# Fitting a minibinder to a glutamine amidotransferase-related protein

This site asks a binder to handle two kinds of chemistry at once. A strand edge offers backbone hydrogen-bonding groups beside nonpolar side chains, while charged residues lie close by and are costly to bury without a partner. The target is a glutamine amidotransferase-related protein from Spirochaetales, possibly one domain of it, and the binder has 65 residues. All structures and binding outcomes here are computed predictions, not measurements.

Target: MLRFAVVDFGIKRSIIAELYKRNVAVTLFPPCVQAAEILGSGCDAMLLSNGPGDPAQLTDAVAMAKEVMALMPVFGICLGHQLITWALGGRTQKMKYGHHGGNHPVIDLRTNACFVTSQNHLYASQEDSLPPVVAVWLRNANDNSIEGLYHTTLPIRCVQFHPEASPGPQDATGIFDVFIQTVQEHKA

Starting binder: RVIIILAEVDEDGDTVTVVTDDGEELTVPMSYYFKLREGLNTEEFQEKLKEIHKKYMKLLEEEKQ

Co-folded model of the target and the binder:
């Protein structure tokens, strides 16, 4: 019943599969898509995919995301998390070593649930650059870095890790259920 | 050339319907979408996409009967 507009910056096929498992229809858009095309698509939410590159240099995508998130739910994964950081007025910083591999523990700050994640990124959101309307959702249990953000009043959530590539049993794929619940609550 | 402006994933999750910049709709396996994204766009590959689309449409008609 729900339809996500998914912007393909280099999307992993498993992200599409996880949405399909949850009966979410997917419309894929190229990375150069304009906000008007997303807003006119009839989709219930936008998902910004994983992909390569420095989020600070993807200024057209950041501007598009900023425009869309004013009017509908927006979610982000990996690169998408970083793009949302910039769209909300925050900044990213290149990490000395980055996060790589399938053994990165993450804590949900609201529930204290802990789960193991797969990560592959060199940029992280700078916490001191975030405006007050942006809250930390998830943290890396080892180095306390930001692993997920949400907007306190708008239906915007994003994660830095790859929930589609969960290394533990049923740990990280529940993020897709949170995205869907966010859309359902927004429409209610 | 096939220049994808959007693509819709079918209900079975295995095929996509791509919409080109000249308004054509081609239904192809998901693997071909990812090949186009990786830059494979020869005349031979585009002809193959159209052949696969026609075969898929024929199979859909047969299933409805």
């Amino acid at each position: 019943m729900l339809r996500f507009a998914v912007v393909d910056f280099g999307i992993k096929r498993s992200i599409i599969a996880e949405l399909y498992k949850r009966n979410v229809a997917v419309t894929l858009f190229p990375p150069c898509v304009q906000a008007a095309e997303i807003l006119g698509s009839g989709c219930d939410a936008m998902l910004l995919s994983n992909g390569p590159g420095d989020p600070a240099q993807l200024t057209d995508a950041v501007a598009m995301a900023k425009e869309v998130m004013a009017l509908m739910p927006v979610f982000g994964i990996c690169l998408g998390h970083q793009l949302i950081t910039w769209a909300l007025g925050g900044r990213t910083q290149k990490m000395k070593y980055g996060h790589h591999g399938g053994n990165h523990p993450v804590i949900d700050l609201r529930t204290n649930a802990c789960f193991v994640t797969s990560q592959n990124h060199l940029y992280a959101s700078q916490e001191d650059s975030l405006p007050p309307v942006v809250a930390v959702w998830l943290r890396n249990a080892n180095d306390n870095s930001i692993e997920g953000l949400y907007h306190t009043t708008l239906p915007i959530r994003c994660v830095q890790f790859h929930p589609e590539a969960s290394p533990g049993p049923q740990d990280a794929t529940g993020i897709f259920d949170v995205f869907i619940q966010t859309v359902q609550e927004h429409k209610a | 050339r096939v220049i994808i402006i959007l693509a819709e994933v079918d209900e079975d999750g295995d095929t996509v319907t791509v919409v080109t910049d000249d308004g054509e709709e081609l239904t192809v396996p998901m693997s071909y979408y990812f090949k186009l994204r990786e830059g494979l766009n020869t005349e031979e590959f585009q002809e193959k996409l159209k052949e696969i689309h026609k075969k898929y449409m024929k199979l859909l008609e047969e299933e409805k009967q």

In the starting model, the binder's first strand pairs with the target's backbone, A7 with target L28 and V9 with target V26. Binder L6 lies over target T27 and F29. From the binder's first helix, M30, Y33, F34 and R37 reach target D8, G10, I11, R13, I16 and L28. Each step makes substitutions in the parent, the best design so far, and is compared with it.

## 1. The face of the first helix

With M30L, Y33E and R37Y, the binder scores below the parent. In the parent, M30 rests against target R13, Y33 hydrogen-bonds to target D8, and R37 forms a salt bridge with that same aspartate. The variant has no reliable placement. Removing a positive partner for D8 while putting an acid nearby is a plausible cause.

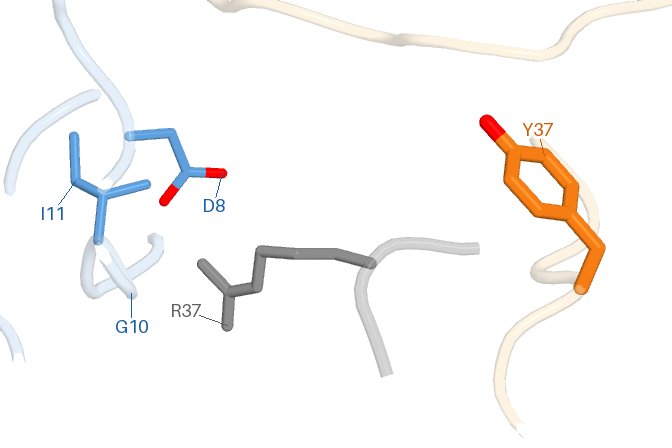
Binder R37Y, overlaid on the parent's pose, near target D8, G10 and I11, with the old side chain gray, the new one orange and target residues blue. In every panel, a dashed line is a polar contact in that particular model; the text follows the consensus of the predictions, so the two can differ.

## 2. Positions 14 and 34

The pair D14Q and F34L scores below the parent. Binder D14 has no lasting contact, whereas F34 lies against target R13 and I16. The variant's position is uncertain, perhaps because leucine cannot cover as much of this patch as a flat ring.

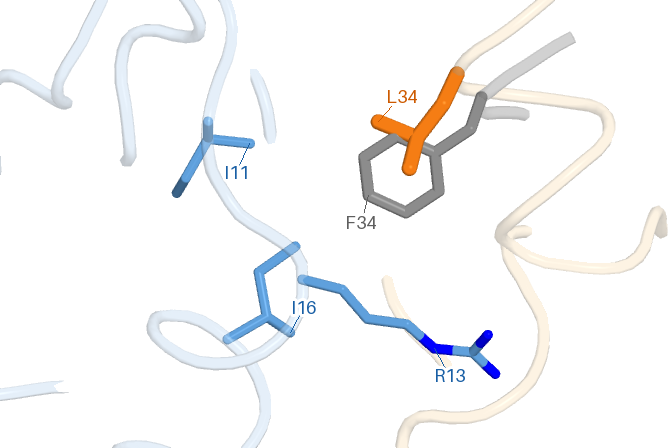
Binder F34L with target I11, R13 and I16.

## 3. Methionine at 14, leucine at 34

D14M with F34L also scores below the parent and gives no dependable pose. The shared loss of the ring over target R13 and I16 points to F34L, although both variants also give up the binder's D14.

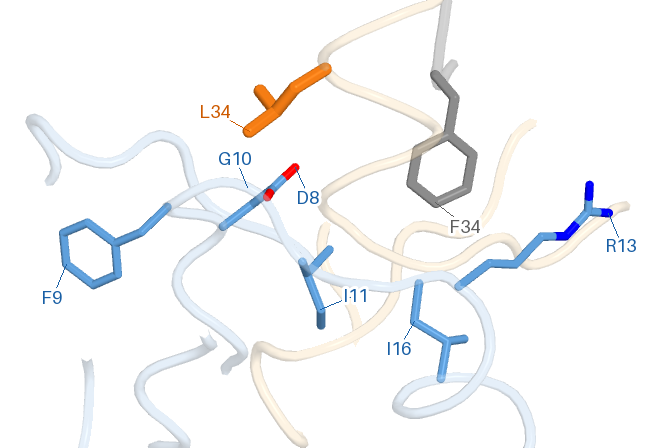
Binder F34L, overlaid on the parent's pose, near target I11, R13 and I16.

## 4. The loop after the first strand

D12L and G13M together score below the parent. Both original residues only graze target Y20, and the variant cannot be placed with confidence. Those faint contacts explain little, but aspartate and glycine suit tight turns, so the loop's shape may suffer.

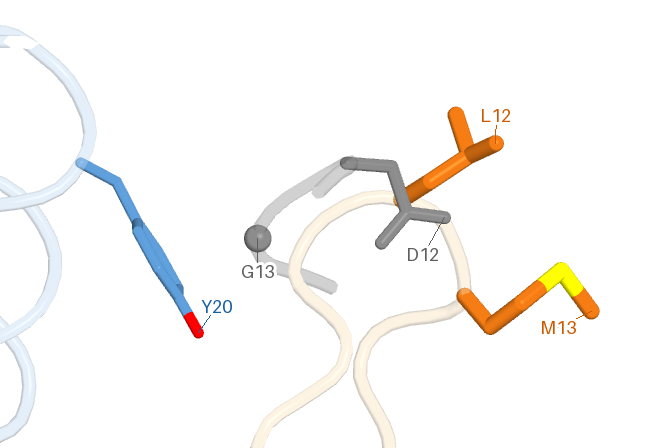
Binder D12L and G13M beside target Y20.

## 5. Positions 1, 5 and 47

R1Q, I5K and E47K give a design that scores far above the parent, and all three carry forward. Binder positions 1 and 47 stay clear of the target, and K5 brushes target F29 and P30 just as I5 did. The pose shifts, but these contacts do not explain the gain or single out a substitution.

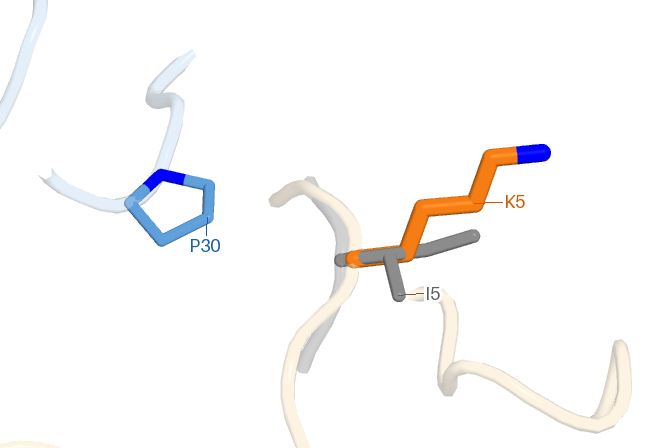
Binder I5K next to target P30.

## 6. Positions 8, 33 and 34

The combination of E8N, Y33K and F34T scores far below the parent. Binder E8 only skims target V26 and T27, but Y33 engages target D8 and L28, and F34 covers target R13. No convincing complex emerges, plausibly because both aromatic surfaces disappear at once.

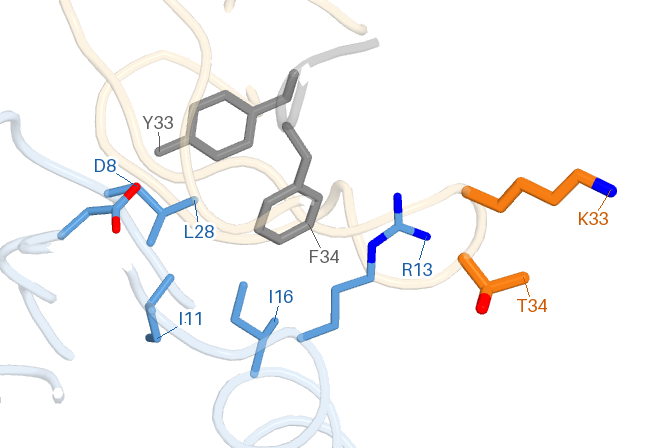
Binder F34T and Y33K, overlaid on the parent's pose, near target D8, R13, I16 and L28.

## 7. Along the first strand

L6K, A7S and V9I score above the parent and are kept. K6 still lies across target T27 and F29, presumably using its hydrocarbon stem, and S7 retains the backbone bond and contact with target L28. I9 keeps valine's contacts with target I16 and V26, extends to Y20 and L28, and adds hydrogen bonds through its backbone to R3 and Y20.

Binder E8 and E11 now reach target R3 and M1, respectively. In exchange, Y33 loses its bond to target D8, and R37 lets go of target G10 and I11. Fuller packing by isoleucine is a likely contributor, though it is not isolated.

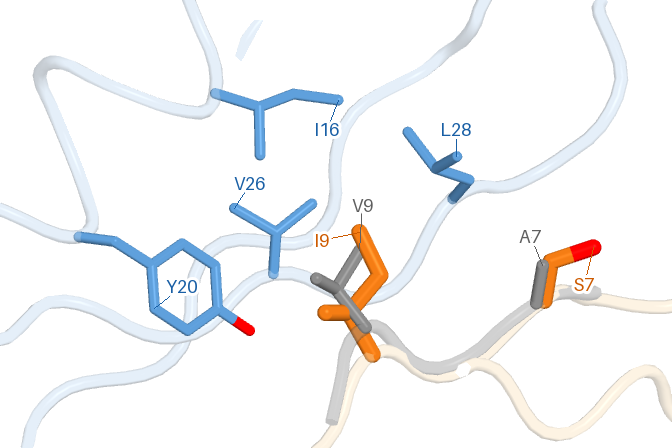
Binder V9I and A7S among target I16, Y20, V26 and L28.

## 8. Positions 7, 8 and 12

With S7I, E8Y and D12V, the design scores far below the parent and has no settled pose. Binder S7 sits against target L28, E8 against target R3, and D12 at the fringe of target Y20. Isoleucine may crowd the paired strands, while tyrosine removes a charge that complements R3.

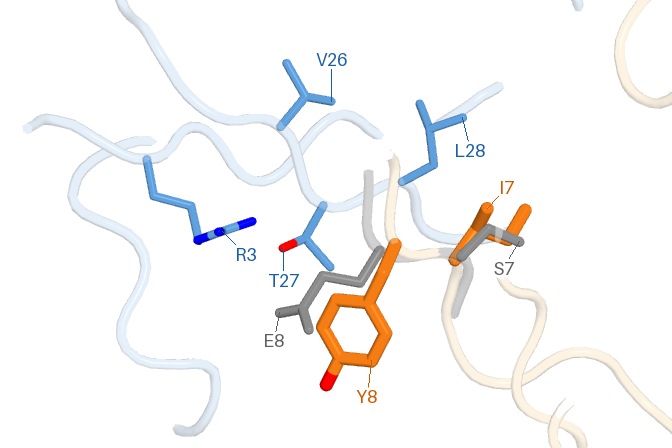
Binder S7I and E8Y with target R3, V26, T27 and L28.

## 9. Positions 10 and 36

The variant carrying D10S and L36M scores above the parent and replaces it. Serine keeps the hydrogen bond from the binder's backbone to target Y20, and position 36 makes no steady contact before or after. Neither position reveals why the design improves.

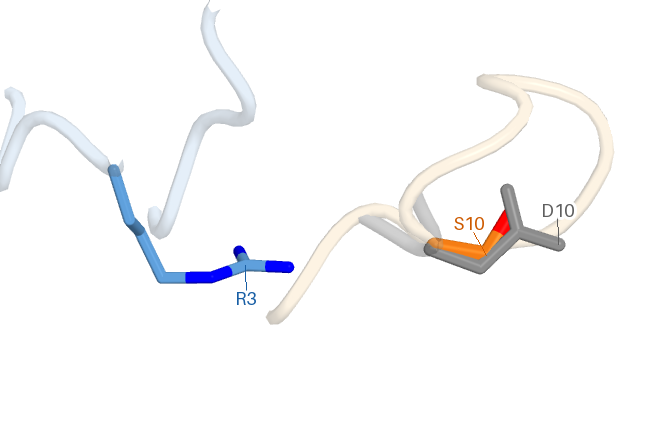
Binder D10S near target R3.

## 10. Positions 6, 7 and 9

K6R, S7E and I9S score below the parent. The binder adopts a different pose, and all three positions lose their contacts, including the backbone pairing with target V26 and L28. Serine probably cannot replace isoleucine among target I16, Y20 and V26, and glutamate may be too large and charged beside L28.

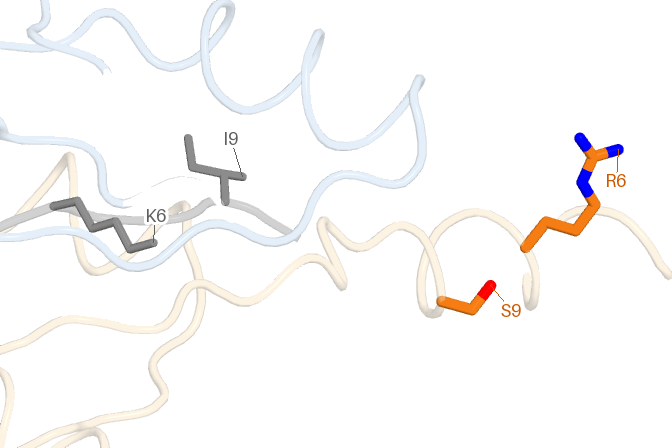
Binder I9S and K6R, with the old binder overlaid on the new pose and no target residue near enough to draw.

## 11. Positions 7 and 34

Combining S7V with F34E yields a design that scores far below the parent and cannot be reliably positioned. Valine adds a branch where S7 pairs with target L28. Glutamate could in principle attract target R13, but it replaces the F34 ring with a charge beside nonpolar target I16. Either change could be responsible.

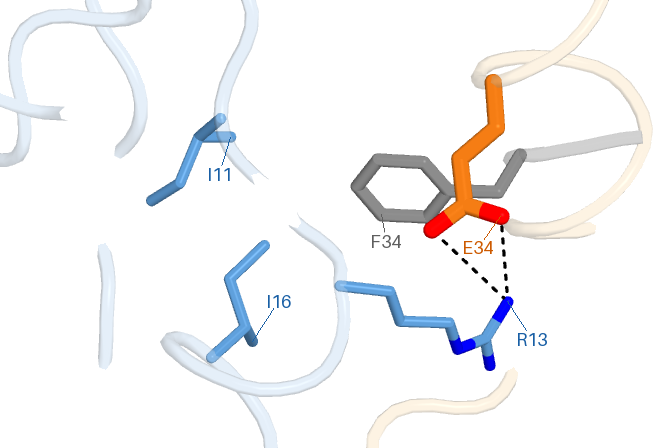
Binder F34E with target I11, R13 and I16.

## 12. Positions 5, 8 and 9

The set K5F, E8R and I9L scores far below the parent, with no trustworthy pose. Binder K5 has only glancing contacts, but E8 forms a salt bridge with target R3, which arginine would be expected to repel. Leucine is also less suited to strands than isoleucine and may fit target I16, Y20 and V26 differently.

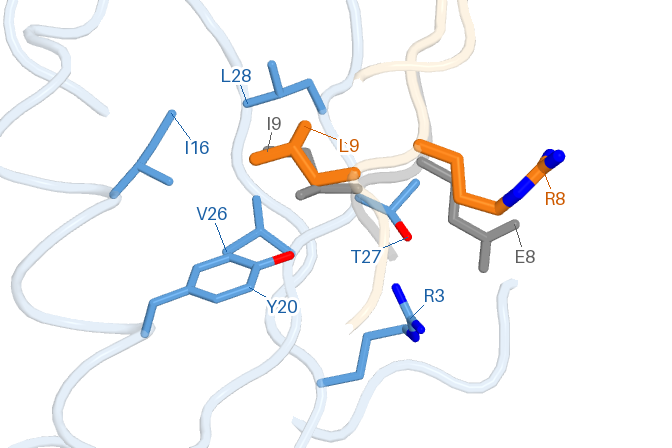
Binder I9L and E8R with target R3, I16, Y20 and V26.

## 13. Positions 5, 32 and 36

K5S, Y32L and M36A score about level with the parent, which stays. Light contacts from K5 to target F29, P30 and E37 give way to light contacts from S5 to target L28 and P30. Binder positions 32 and 36 remain off the interface. Binder I4 newly meets target D8, L28 and F29, without a net benefit.

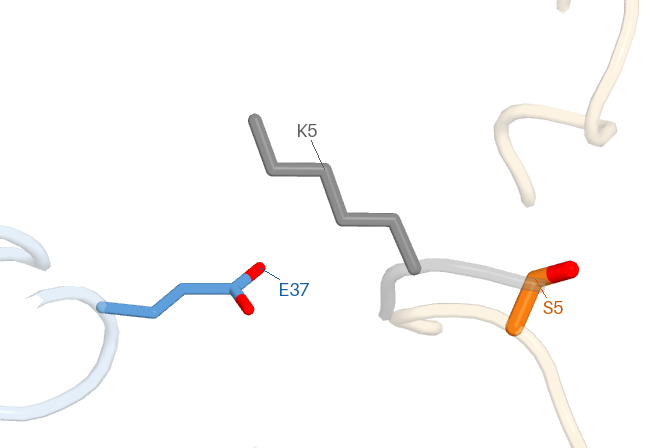
Binder K5S near target E37.

## 14. Positions 6, 11 and 37

With K6R, E11N and R37K, the design scores on a par with the parent and is not adopted. R6 still covers target T27 and F29, and K37 preserves the salt bridge with target D8. N11 keeps the contact with target M1 and adds a hydrogen bond to R3. This tolerance suggests that the drop in step 10 owes more to S7E or I9S than to K6R.

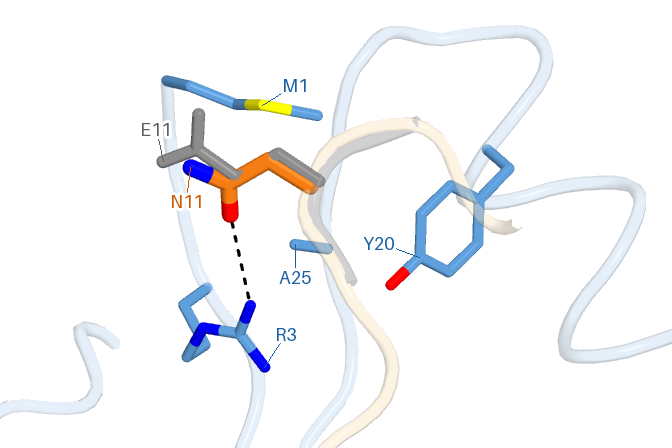
Binder E11N with target M1, R3, Y20 and A25.

## 15. Positions 10, 11 and 38

S10H, E11M and E38F together score far below the parent. H10 loses the backbone bond to target Y20, and M11 leans on Y20 instead of target M1. F38 grazes target I11 as well as R13, which E38 already brushed. Binder E8 loses its packing with target R3, and I9 its backbone bonds to R3 and Y20, suggesting that the altered loop unsettles the end of the strand.

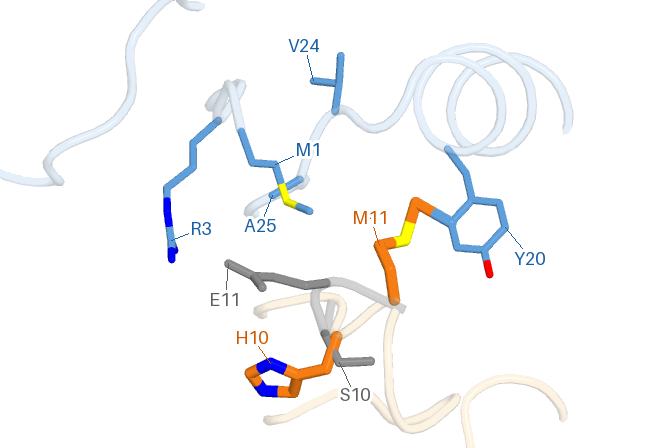
Binder E11M and S10H near target M1, R3 and Y20.

## 16. Positions 5 and 34

The double substitution K5N and F34N scores far below the parent, and its placement is unresolved. Peripheral position 5 has already accepted serine, so the likelier cause is a small polar amide replacing the ring over target R13 and I16.

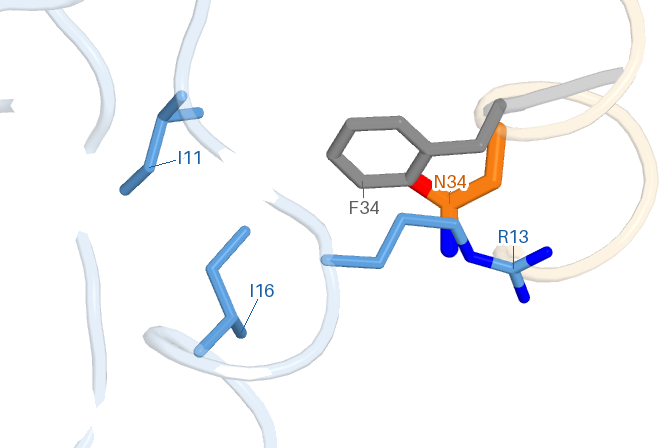
Binder F34N, overlaid on the parent's pose, near target I11, R13 and I16.

## 17. Positions 6 and 38

K6T with E38M scores far below the parent and finds no firm pose. Threonine may be too short to span target T27 and F29 as leucine, lysine and arginine do. Binder E38 only brushes target R13, but losing its negative charge could matter too.

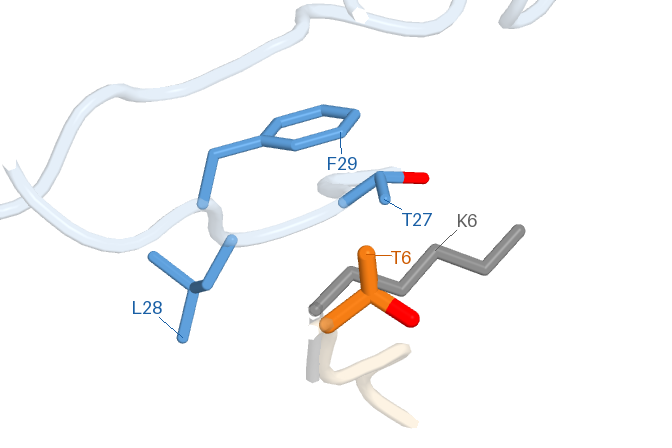
Binder K6T with target T27, L28 and F29.

## 18. Positions 2, 31 and 52

V2F, S31K and I52V produce a design that scores above the parent, and all three are kept. Binder positions 2 and 52 remain away from the target, while K31 gains a faint contact with target R13. Binder E8 loses its salt bridge with target R3 but still rests against it. The contacts leave the improvement unexplained.

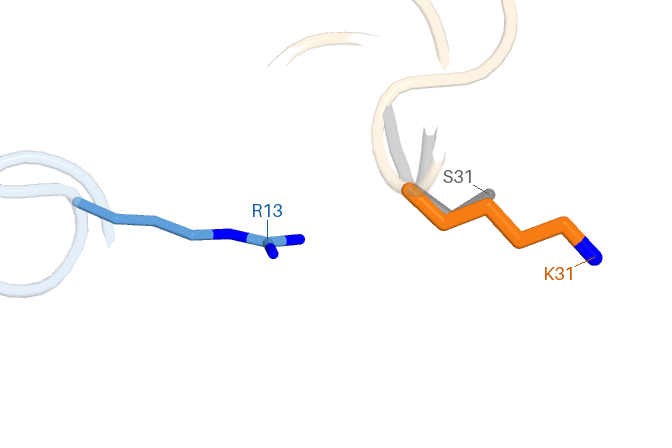
Binder S31K beside target R13.

## What the predictions favor

The design from step 18 is the best overall. It combines the substitutions from steps 5, 7, 9 and 18, scores far above the starting binder, and has a confidently predicted interface.

Final binder: QFIIKKSEISEDGDTVTVVTDDGEELTVPMKYYFKMREGLNTEEFQKKLKEVHKKYMKLLEEEKQ

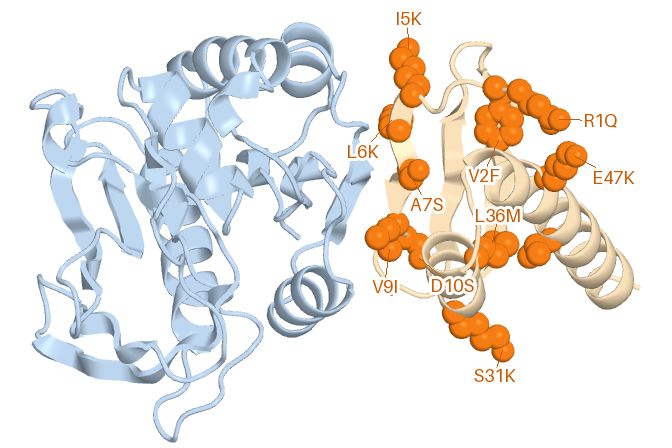
The final complex, with the target pale blue, the binder pale orange and side chains that differ from the start as orange spheres.

The predictions favor a binder strand paired with target V26 and L28. Binder position 6 suits a long side chain over target T27 and F29, position 7 a small one such as serine or alanine, and position 9 isoleucine against target I16, Y20 and V26. Glutamate at binder position 8 complements target R3, although the salt bridge itself appears dispensable. In the loop, serine at 10 accommodates the backbone bond to target Y20, and glutamate or asparagine at 11 meets target M1.

On the binder's helix, the models favor Y33 against target L28, F34 against target R13 and I16, and arginine or lysine at 37 for target D8. Every variant that replaces F34 scores below its parent.

The changes to avoid are losing that ring, enlarging position 7, shortening position 6 or 9, putting a positive charge opposite target R3, and adding bulky or hydrophobic residues to the loop at 10 to 13. Each of these is an inference, because no substitution is tested alone.